# Mutating an antibody Fv against a PilZ domain protein

The target is a bacterial PilZ domain-containing protein.

Target sequence: MIDRTAVGFINTRRANRIDWDRPVSIVSPVLVSGHSINVSATGILVSLPRDPFLQVGTRVALAIPHMDGHATLTVRGNVVRVEHSPDDVLVAINLA

Starting Fv, numbered sequentially along each chain: VH: QVQLQQSGPELVRPGASVKMSCKASGYTSTNYLMHWVKQRPGQALEWIGMIAVELGVETLNQKFRGKATLNVDKSSNTAYMQLSSLTSEDSAVYYCARQTKPDSYWGQGTTLTVSS VL: DIQMTQSPASLSASVGETVTITCRASENVQSLLTWYQQKQGKSPQLLVYNAAKLAEGVPSRFSGSGSGTQFSLKINSLQPEDFGGYFCQHLGEDQYTFGGGTKLEVK

A model of the two together, with the target as the first chain:
Amino acid sequence: MIDRTAVGFINTRRANRIDWDRPVSIVSPVLVSGHSINVSATGILVSLPRDPFLQVGTRVALAIPHMDGHATLTVRGNVVRVEHSPDDVLVAINLA
Amino acid sequence: QVQLQQSGPELVRPGASVKMSCKASGYTSTNYLMHWVKQRPGQALEWIGMIAVELGVETLNQKFRGKATLNVDKSSNTAYMQLSSLTSEDSAVYYCARQTKPDSYWGQGTTLTVSS
Amino acid sequence: DIQMTQSPASLSASVGETVTITCRASENVQSLLTWYQQKQGKSPQLLVYNAAKLAEGVPSRFSGSGSGTQFSLKINSLQPEDFGGYFCQHLGEDQYTFGGGTKLEVK
């Protein structure tokens, strides 16, 4: 079993990871919709249903719809890891 | 089969605003980005911005902040671009485009002429 | 801002020849580079995405290559329908900058 809480953030031990399952979309440079797995002050791990074909270092924008539907939070970060599995593509994004 | 149909040509005076449309038809989801692109005669293409249609999230080229505003009407699958404070520099053909790799769909263009 | 320098600005060639068009990015854009064809009076059409992947329906005589800052579009054995305009574009950084274009004309 893959430890989803540790993917992409082994070197950021100063920040606690919180399990967080929300709709998330990459909206720049490509549109791929999926969901978050966990979040910290400096990073977010997302699960995507298909390969976004993004390289490590690529700057991305994420859109996270607010639960009550009134607003969408947009955050920016850089891809730090991409891991493929049979069911999804995990993308770790550094938000700092 | 996806098609993008843009609104007709516009002739406007300096200082006015214009709103043009881009209607998507065919069996398609609303989970796509609609891009807007400017092309003056004989010149290169210039990216204005995009909107994530399902989410309503707009991203603009900094050059067009305060000039362009992007919106969508999901129920009619129609994207809109408004240009404000028009000058002769805004005279151009404006394209909408939807990219779904490996495919690409472009509208036919809307010609805007700003003339006193 | 990222600049895209496309060369040559114009190019004359005969049917059957092989031509290469280049784009240089001022910064590393990984493989986020797209090539378009635009015939006079028409909207652009996608040729290549992710630097080297052919779009649906594009003939195999077209190929893209490169990564980082240097990219090329190669057209083998030119056909009459290949004459027209060509543009590169990088994707991202809220600029999505196009190259200046290349006009490919029959000799």

All structures and binding outcomes described here are computed rather than measured.

## Variant 1: VH M50E + VH V57L + VL Y96F

In the starting design, the first parent sequence, VH Met50 rests against target Ser28 and VH Val57 against target Thr72. VL Tyr96 hydrogen-bonds to the target's Ser28 and Pro29 backbone. Replacing all three is expected to reduce affinity sharply, and the variant is dropped. No reliable binding pose emerges. Losing the tyrosine hydroxyl or burying a glutamate could be responsible, but the effects cannot be separated.

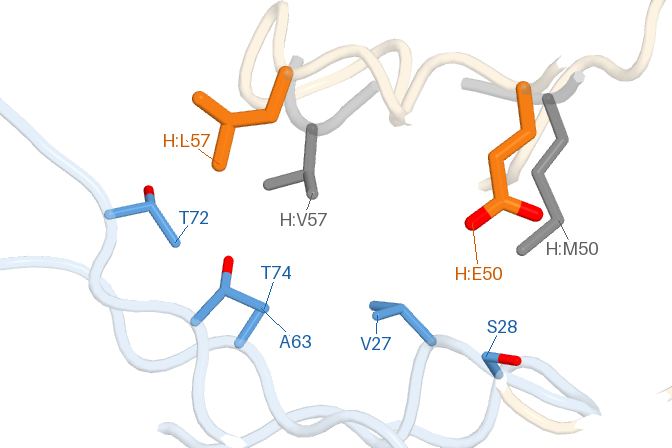
VH V57L and M50E on the parent's pose near target Val27, Ser28 and Thr72, with old side chains gray, new ones orange and target residues blue. Throughout, dashed lines are the polar contacts of just the one model drawn; the description keeps to bonds found in a majority of the models.

## Variant 2: VH N31S

VH Asn31, in CDR-H1, only grazes target Leu31 and Ser33. Shortening it to serine is predicted to weaken binding, so asparagine stays. The complex cannot be modelled with confidence, a result that such light contacts do not readily explain.

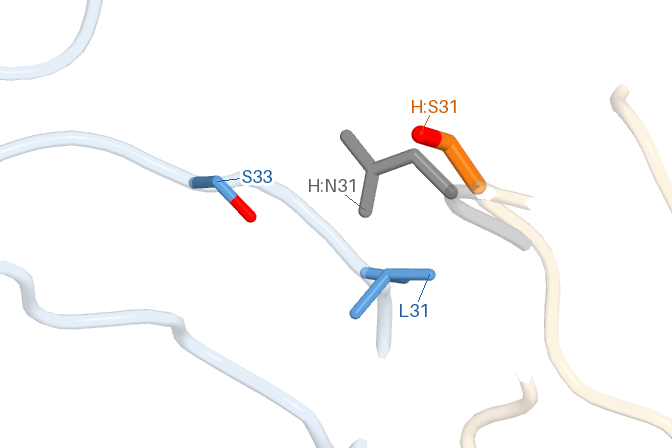
VH N31S with target Leu31 and Ser33.

## Variant 3: VH T59S + VL L32H

Serine replaces VH Thr59, which brushes target Arg76, and histidine replaces VL Leu32, which lies against target Pro29. The pair is computed to be highly unfavorable and is discarded. The Fv's placement becomes uncertain. A polar imidazole may suit the nonpolar proline ring less well than leucine does, although the VH mutation could also contribute.

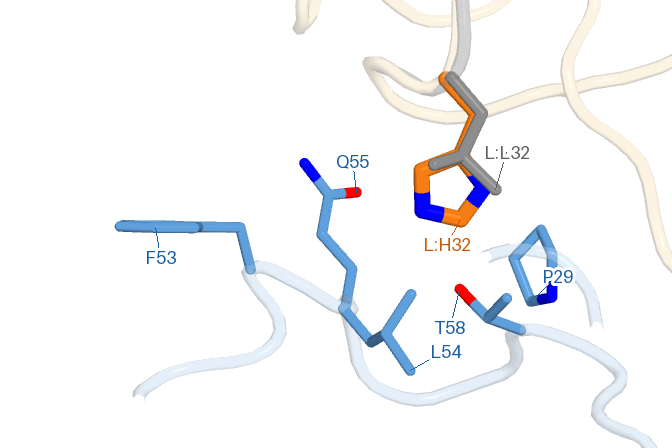
VL L32H on the parent's pose, near target Pro29, Phe53 and Gln55.

## Variant 4: VL Y96P

VL Tyr96, the CDR-L3 hydrogen-bond partner of target Ser28 and Pro29, becomes proline. This variant is expected to be a much weaker binder and is set aside. It has no dependable pose. Proline cannot donate a hydrogen bond and restricts the backbone, so both lost contacts and a distorted loop are plausible causes.

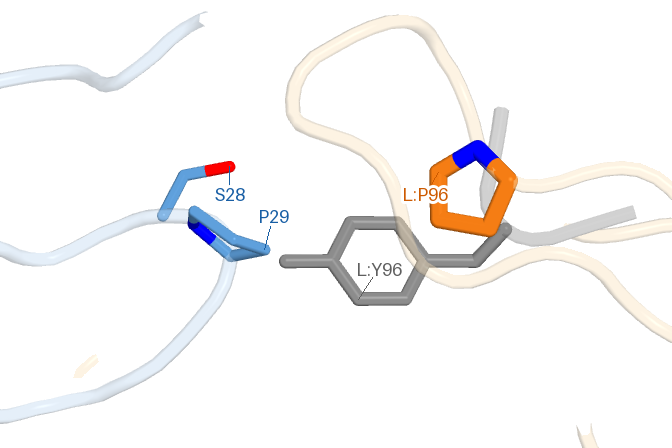
VL Y96P with target Ser28 and Pro29.

## Variant 5: VH L33Y + VL Y96I

VH Leu33, which sits against target Leu31, becomes tyrosine, while the hydrogen-bonding VL Tyr96 becomes isoleucine. The combination is predicted to be very harmful, and the parent sequence stands. No convincing complex is found. Added bulk in VH and a missing hydroxyl in VL could each disturb binding around the same short stretch of target.

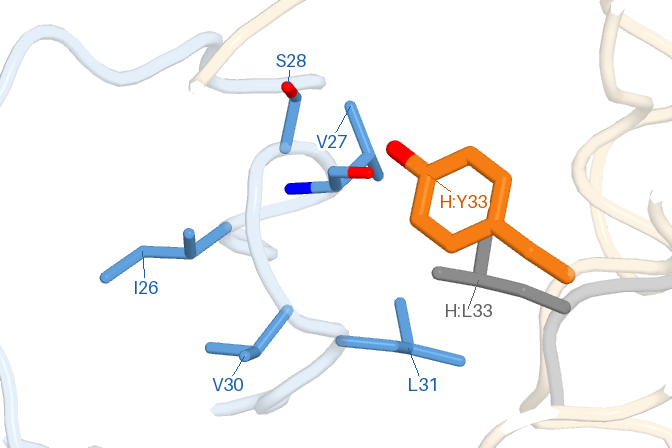
VH L33Y on the parent's pose, near target Val27, Val30 and Leu31.

## Variant 6: VH K101G

VH Lys101, in CDR-H3, makes only glancing contact with target Val30. Glycine here is expected to enhance affinity, and the variant becomes the parent sequence. VH Gly101 has no persistent target contact, so the benefit is probably indirect. Removing a charge near a nonpolar surface, or letting the loop relax, might account for it.

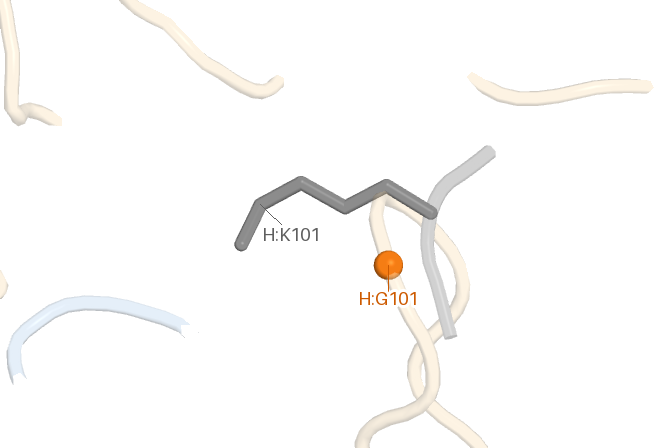
VH K101G, with the earlier binder laid onto the new pose and no target residue near enough to draw.

## Variant 7: VH E58V + VH P102G + VL D94E

None of the three residues being replaced touches the target steadily in the current parent sequence, although VL Asp94 pairs with target Arg76 in the starting design. Together the mutations are predicted to strengthen binding, and all three are carried forward. VL Glu94 forms a salt bridge with target Arg76, while VH Val58 and Gly102 make no lasting contact. The bridge is a tempting explanation, but indirect effects of the VH mutations are also possible.

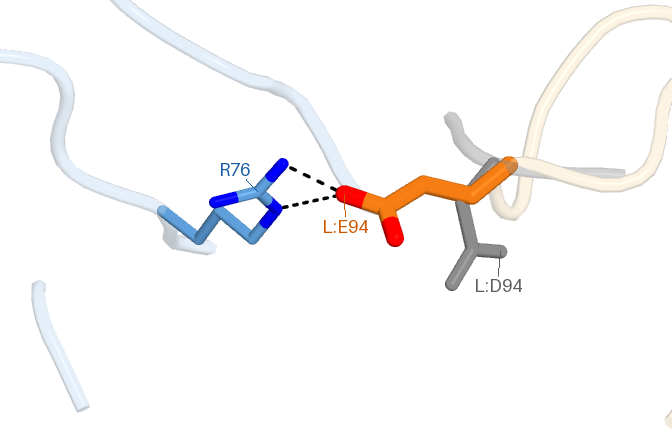
VL D94E with target Arg76.

## Variant 8: VH L33Y

VH Leu33 now nestles against both Val30 and Leu31 of the target. Tyrosine alone at this position is expected to reduce affinity greatly, so leucine is retained. The binding pose is no longer well defined. This hydrophobic patch probably lacks room for a rigid ring with a polar tip.

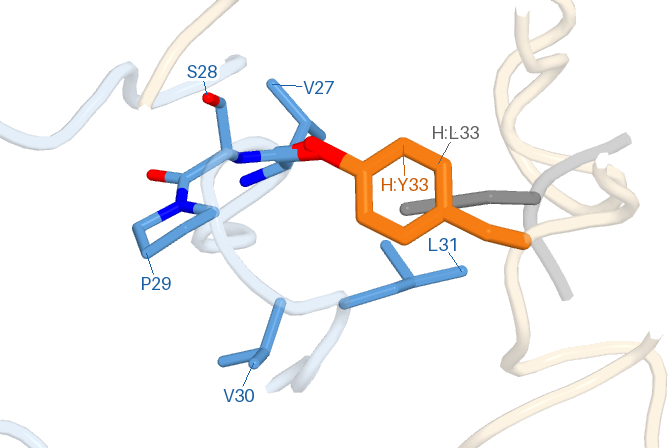
VH L33Y with target Val27 through Leu31.

## Variant 9: VH L33V + VH V57Q

Here VH Leu33, beside target Val30 and Leu31, shrinks to valine, and VH Val57, beside target Thr72, becomes glutamine. The result is expected to be a far weaker binder and is not kept. No trustworthy pose is obtained. Valine may fall short of the hydrophobic patch, or polar glutamine may fit poorly against the target strand.

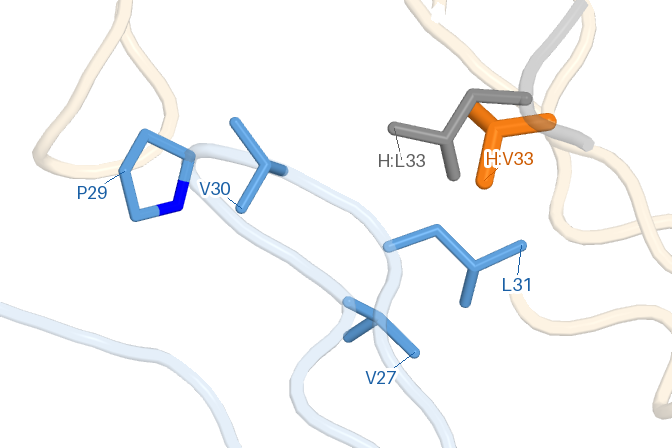
VH L33V on the parent's pose, near target Val27, Pro29, Val30 and Leu31.

## Variant 10: VH L55E + VH Q99P

VH Leu55 skims the target's Ser25, Val27, Ala63, Pro65 and Thr72, and VH Gln99 hydrogen-bonds to the backbone of target Pro29. Changing them to glutamate and proline is computed to be strongly unfavorable, and neither is adopted. The Fv cannot be placed reliably. Glutamate would bring a charge to a largely nonpolar surface and proline would remove a hydrogen-bond donor, so either could be costly.

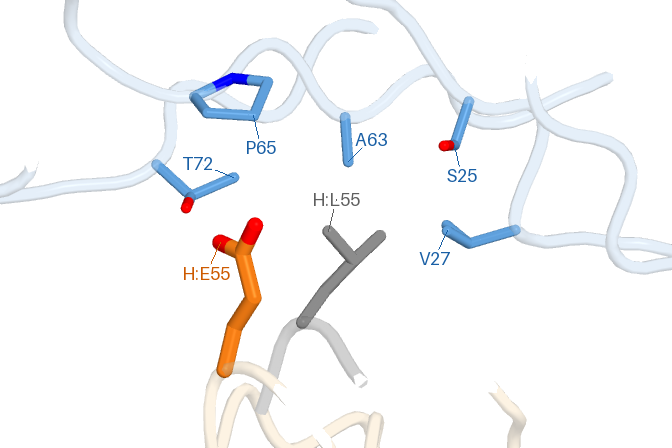
VH L55E on the parent's pose, near target Ser25, Val27, Ala63, Pro65 and Thr72.

## Variant 11: VL Q30L

VL Gln30, in CDR-L1, leans on target Gln55 and hydrogen-bonds to target Thr58. Leucine is predicted to be harmless but no improvement, leaving the parent sequence unchanged. VL Leu30 contacts the target's Gln55, Gly57 and Thr58, and VL Ser31 gains a backbone hydrogen bond with target Gln55. These contacts may offset the lost polar interaction.

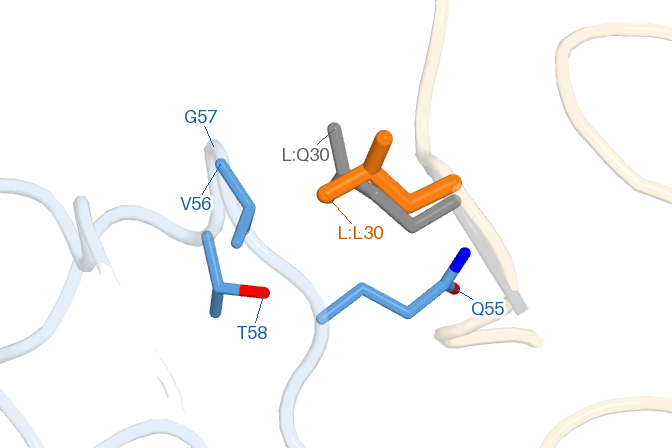
VL Q30L with target Gln55 through Thr58.

## Variant 12: VL Q30L + VL Q95P

The same replacement of VL Gln30, next to target Gln55 and Thr58, is joined by proline at VL Gln95, which has no regular target partner. The pair is computed to be neutral and is not carried forward.

VL Leu30 packs as before, and VL Pro95 makes no steady contact. Elsewhere, VH Leu33 reaches target Val27, VL Glu94 hydrogen-bonds to target Ser28, and VL Ser31 trades its bond with target Gln55 for a backbone one. Target Pro29 loses its contacts with VH Gln99 and VL Leu32. Gains and losses appear to cancel.

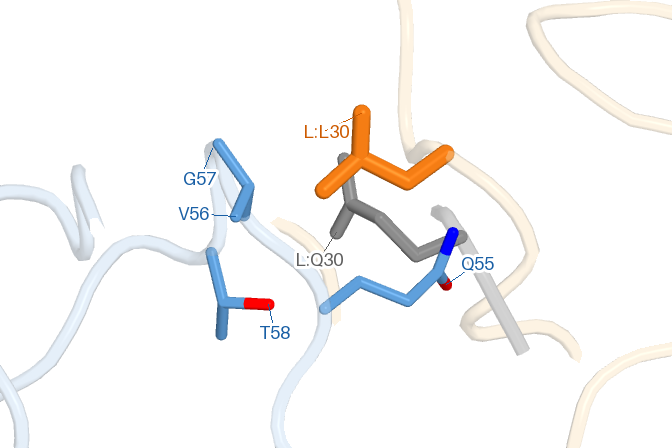
VL Q30L in the double mutant, with target Gln55 through Thr58.

## Variant 13: VL E94D

VL Glu94, salt-bridged to target Arg76, reverts to aspartate. Affinity is expected to stay about the same, and the parent sequence keeps glutamate. The shorter acid makes the same bridge, suggesting that either length serves. The extra reach of glutamate is therefore unlikely to explain the gain in variant 7 by itself.

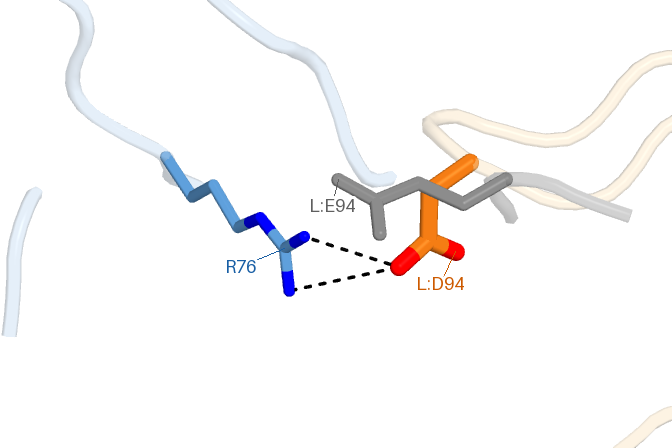
VL E94D with target Arg76.

## Variant 14: VL K53H + VL L91F + VL E93F

VL Lys53 and Leu91 lightly touch target Phe53 and Pro29, respectively, while VL Glu93 lies along target Arg59. Introducing a histidine and two phenylalanines is predicted to weaken binding, and the variant is dropped.

VL Phe93 spreads over the target's Arg59, Val60, Ala61 and Arg76, VL Phe91 only grazes target Pro29, and VL His53 has no stable partner. New contacts link VH Asn31, VL Glu94 and VL Tyr96 to target Ser33, Ser28 and Pro29, respectively. However, VH Leu33 leaves target Val30, and VH Gln99 and VL Ser31 lose their hydrogen bonds to the target. Those losses, or the removal of an acid near two arginines, may outweigh the broader packing.

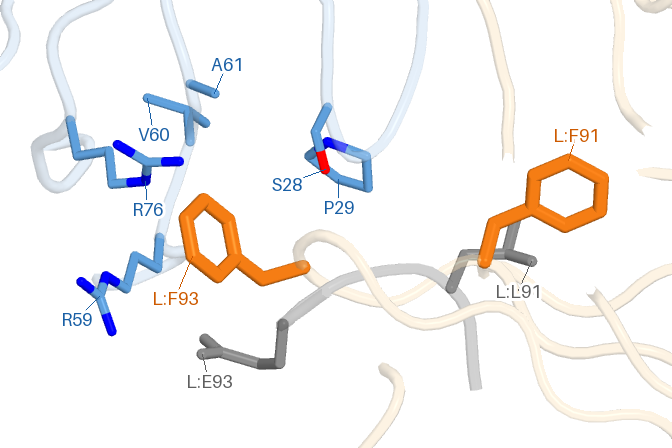
VL E93F and L91F with target Pro29, Arg59, Val60, Ala61 and Arg76.

## Variant 15: VH L33W

Tryptophan replaces VH Leu33 against target Val30 and Leu31. The mutation is predicted to be severely harmful, so leucine remains. No credible pose results. Like tyrosine, tryptophan is probably too bulky for the site, and hydrophobicity alone does not seem sufficient.

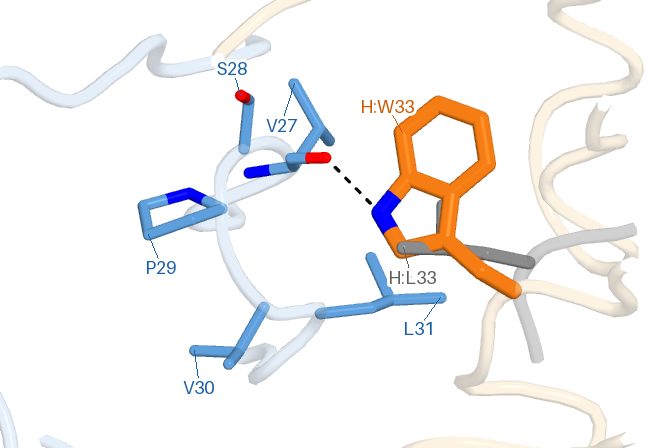
VH L33W with target Val27 through Leu31.

## Variant 16: VH G102Y + VL G92Q

Two glycines acquire side chains: VH Gly102, which has no sustained target contact, and VL Gly92, which just reaches target Ser28. The pair is computed to be favorable and enters the parent sequence.

VH Tyr102 packs against target Val30 and Phe53 and hydrogen-bonds to the backbone of target Pro52. VL Gln92 merely brushes the target's Gly57, Thr58 and Arg59. VL Glu94 also settles against target Ser28, while VH Leu33 gives up target Val30. Tyrosine, with a ring for the nonpolar patch and a hydroxyl for the neighboring backbone, offers a plausible explanation, but neither mutation is tested alone.

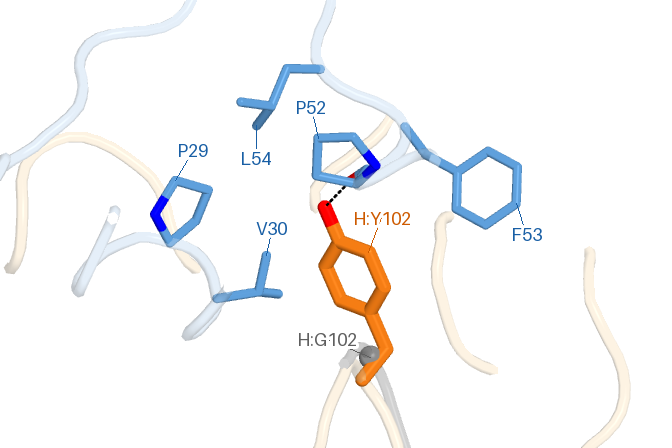
VH G102Y with target Val30, Pro52 and Phe53.

## Variant 17: VL S31L + VL N50G + VL L91E

VL Ser31 hydrogen-bonds to target Gln55, VL Asn50 skims target Phe53, and VL Leu91 now rests on target Pro29. Mutating all three is expected to leave affinity essentially unchanged, so the parent sequence stands. VL Leu31 packs against target Gln55, VL Glu91 only grazes target Ser28 and Pro29, and VL Gly50 makes no steady contact. VL Lys53 also loses its packing with target Phe53. These positions seem tolerant, though opposing effects could be hidden in the combination.

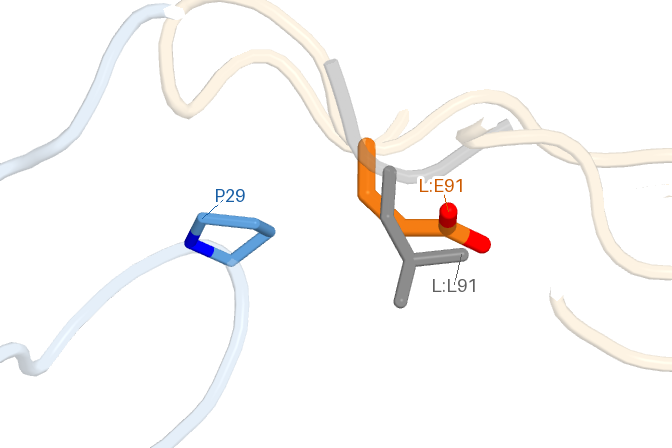
VL L91E with target Pro29.

## Variant 18: VL Q30L

In the current parent sequence, VL Gln30 touches target Gln55 without bonding to target Thr58. Leucine is predicted to be neither helpful nor harmful, and glutamine is kept. VL Leu30 covers the target's Gln55, Gly57 and Thr58, and VL Ser31 gains a backbone hydrogen bond with target Gln55. In apparent exchange, VL Lys53 leaves target Phe53 and VL Glu93 loses a salt bridge with target Arg59.

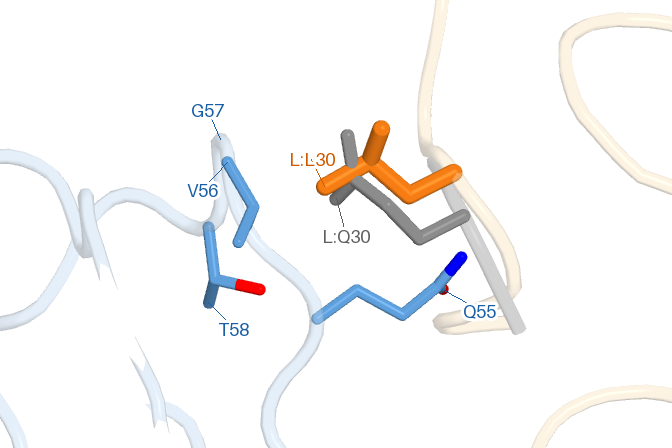
VL Q30L with target Gln55, Val56, Gly57 and Thr58.

## The resulting design

The best design overall is variant 16: VH: QVQLQQSGPELVRPGASVKMSCKASGYTSTNYLMHWVKQRPGQALEWIGMIAVELGVVTLNQKFRGKATLNVDKSSNTAYMQLSSLTSEDSAVYYCARQTGYDSYWGQGTTLTVSS VL: DIQMTQSPASLSASVGETVTITCRASENVQSLLTWYQQKQGKSPQLLVYNAAKLAEGVPSRFSGSGSGTQFSLKINSLQPEDFGGYFCQHLQEEQYTFGGGTKLEVK

It differs from the start by VH E58V + K101G + P102Y and VL G92Q + D94E. Its interface is modelled with confidence, and it is expected to be a much stronger binder than the starting Fv.

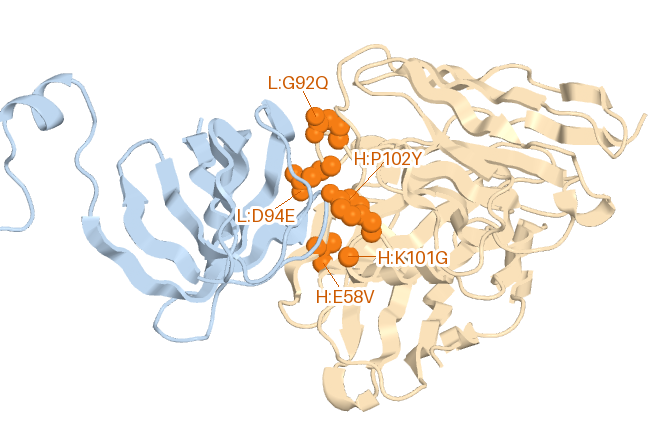
The final complex, with the target pale blue, the binder pale orange and side chains that differ from the start as orange spheres.

## What this target wants from a binder

The predictions favor a close fit around target Ser28 to Leu31. Aliphatic side chains supply the packing, with VH Leu33 on target Leu31 and VL Leu32 and Leu91 on target Pro29. Polar groups complete the fit, as VL Tyr96 hydrogen-bonds to target Ser28 and VH Gln99 to the target's Pro29 backbone. Single mutations support VH Leu33 and VL Tyr96 most directly.

Around this center, the favored design has a small hydrophobic residue at VH 57 against target Thr72, glycine at VH 101, and tyrosine at VH 102 reaching target Val30, Pro52 and Phe53. Acids at VL 93 and 94 pair with target Arg59 and Arg76, and either aspartate or glutamate serves at VL 94. Near target Gln55, VL 30 accepts glutamine or leucine.

The predictions disfavor large aromatics at VH 33, proline at VL 96 and serine at VH 31. Less certainly, because the mutations come in groups, they also disfavor polar or charged replacements at VH 50, 55 and 57 and VL 32. Above all, they favor adding contacts in ways that leave the fit around target Ser28 to Leu31 largely intact.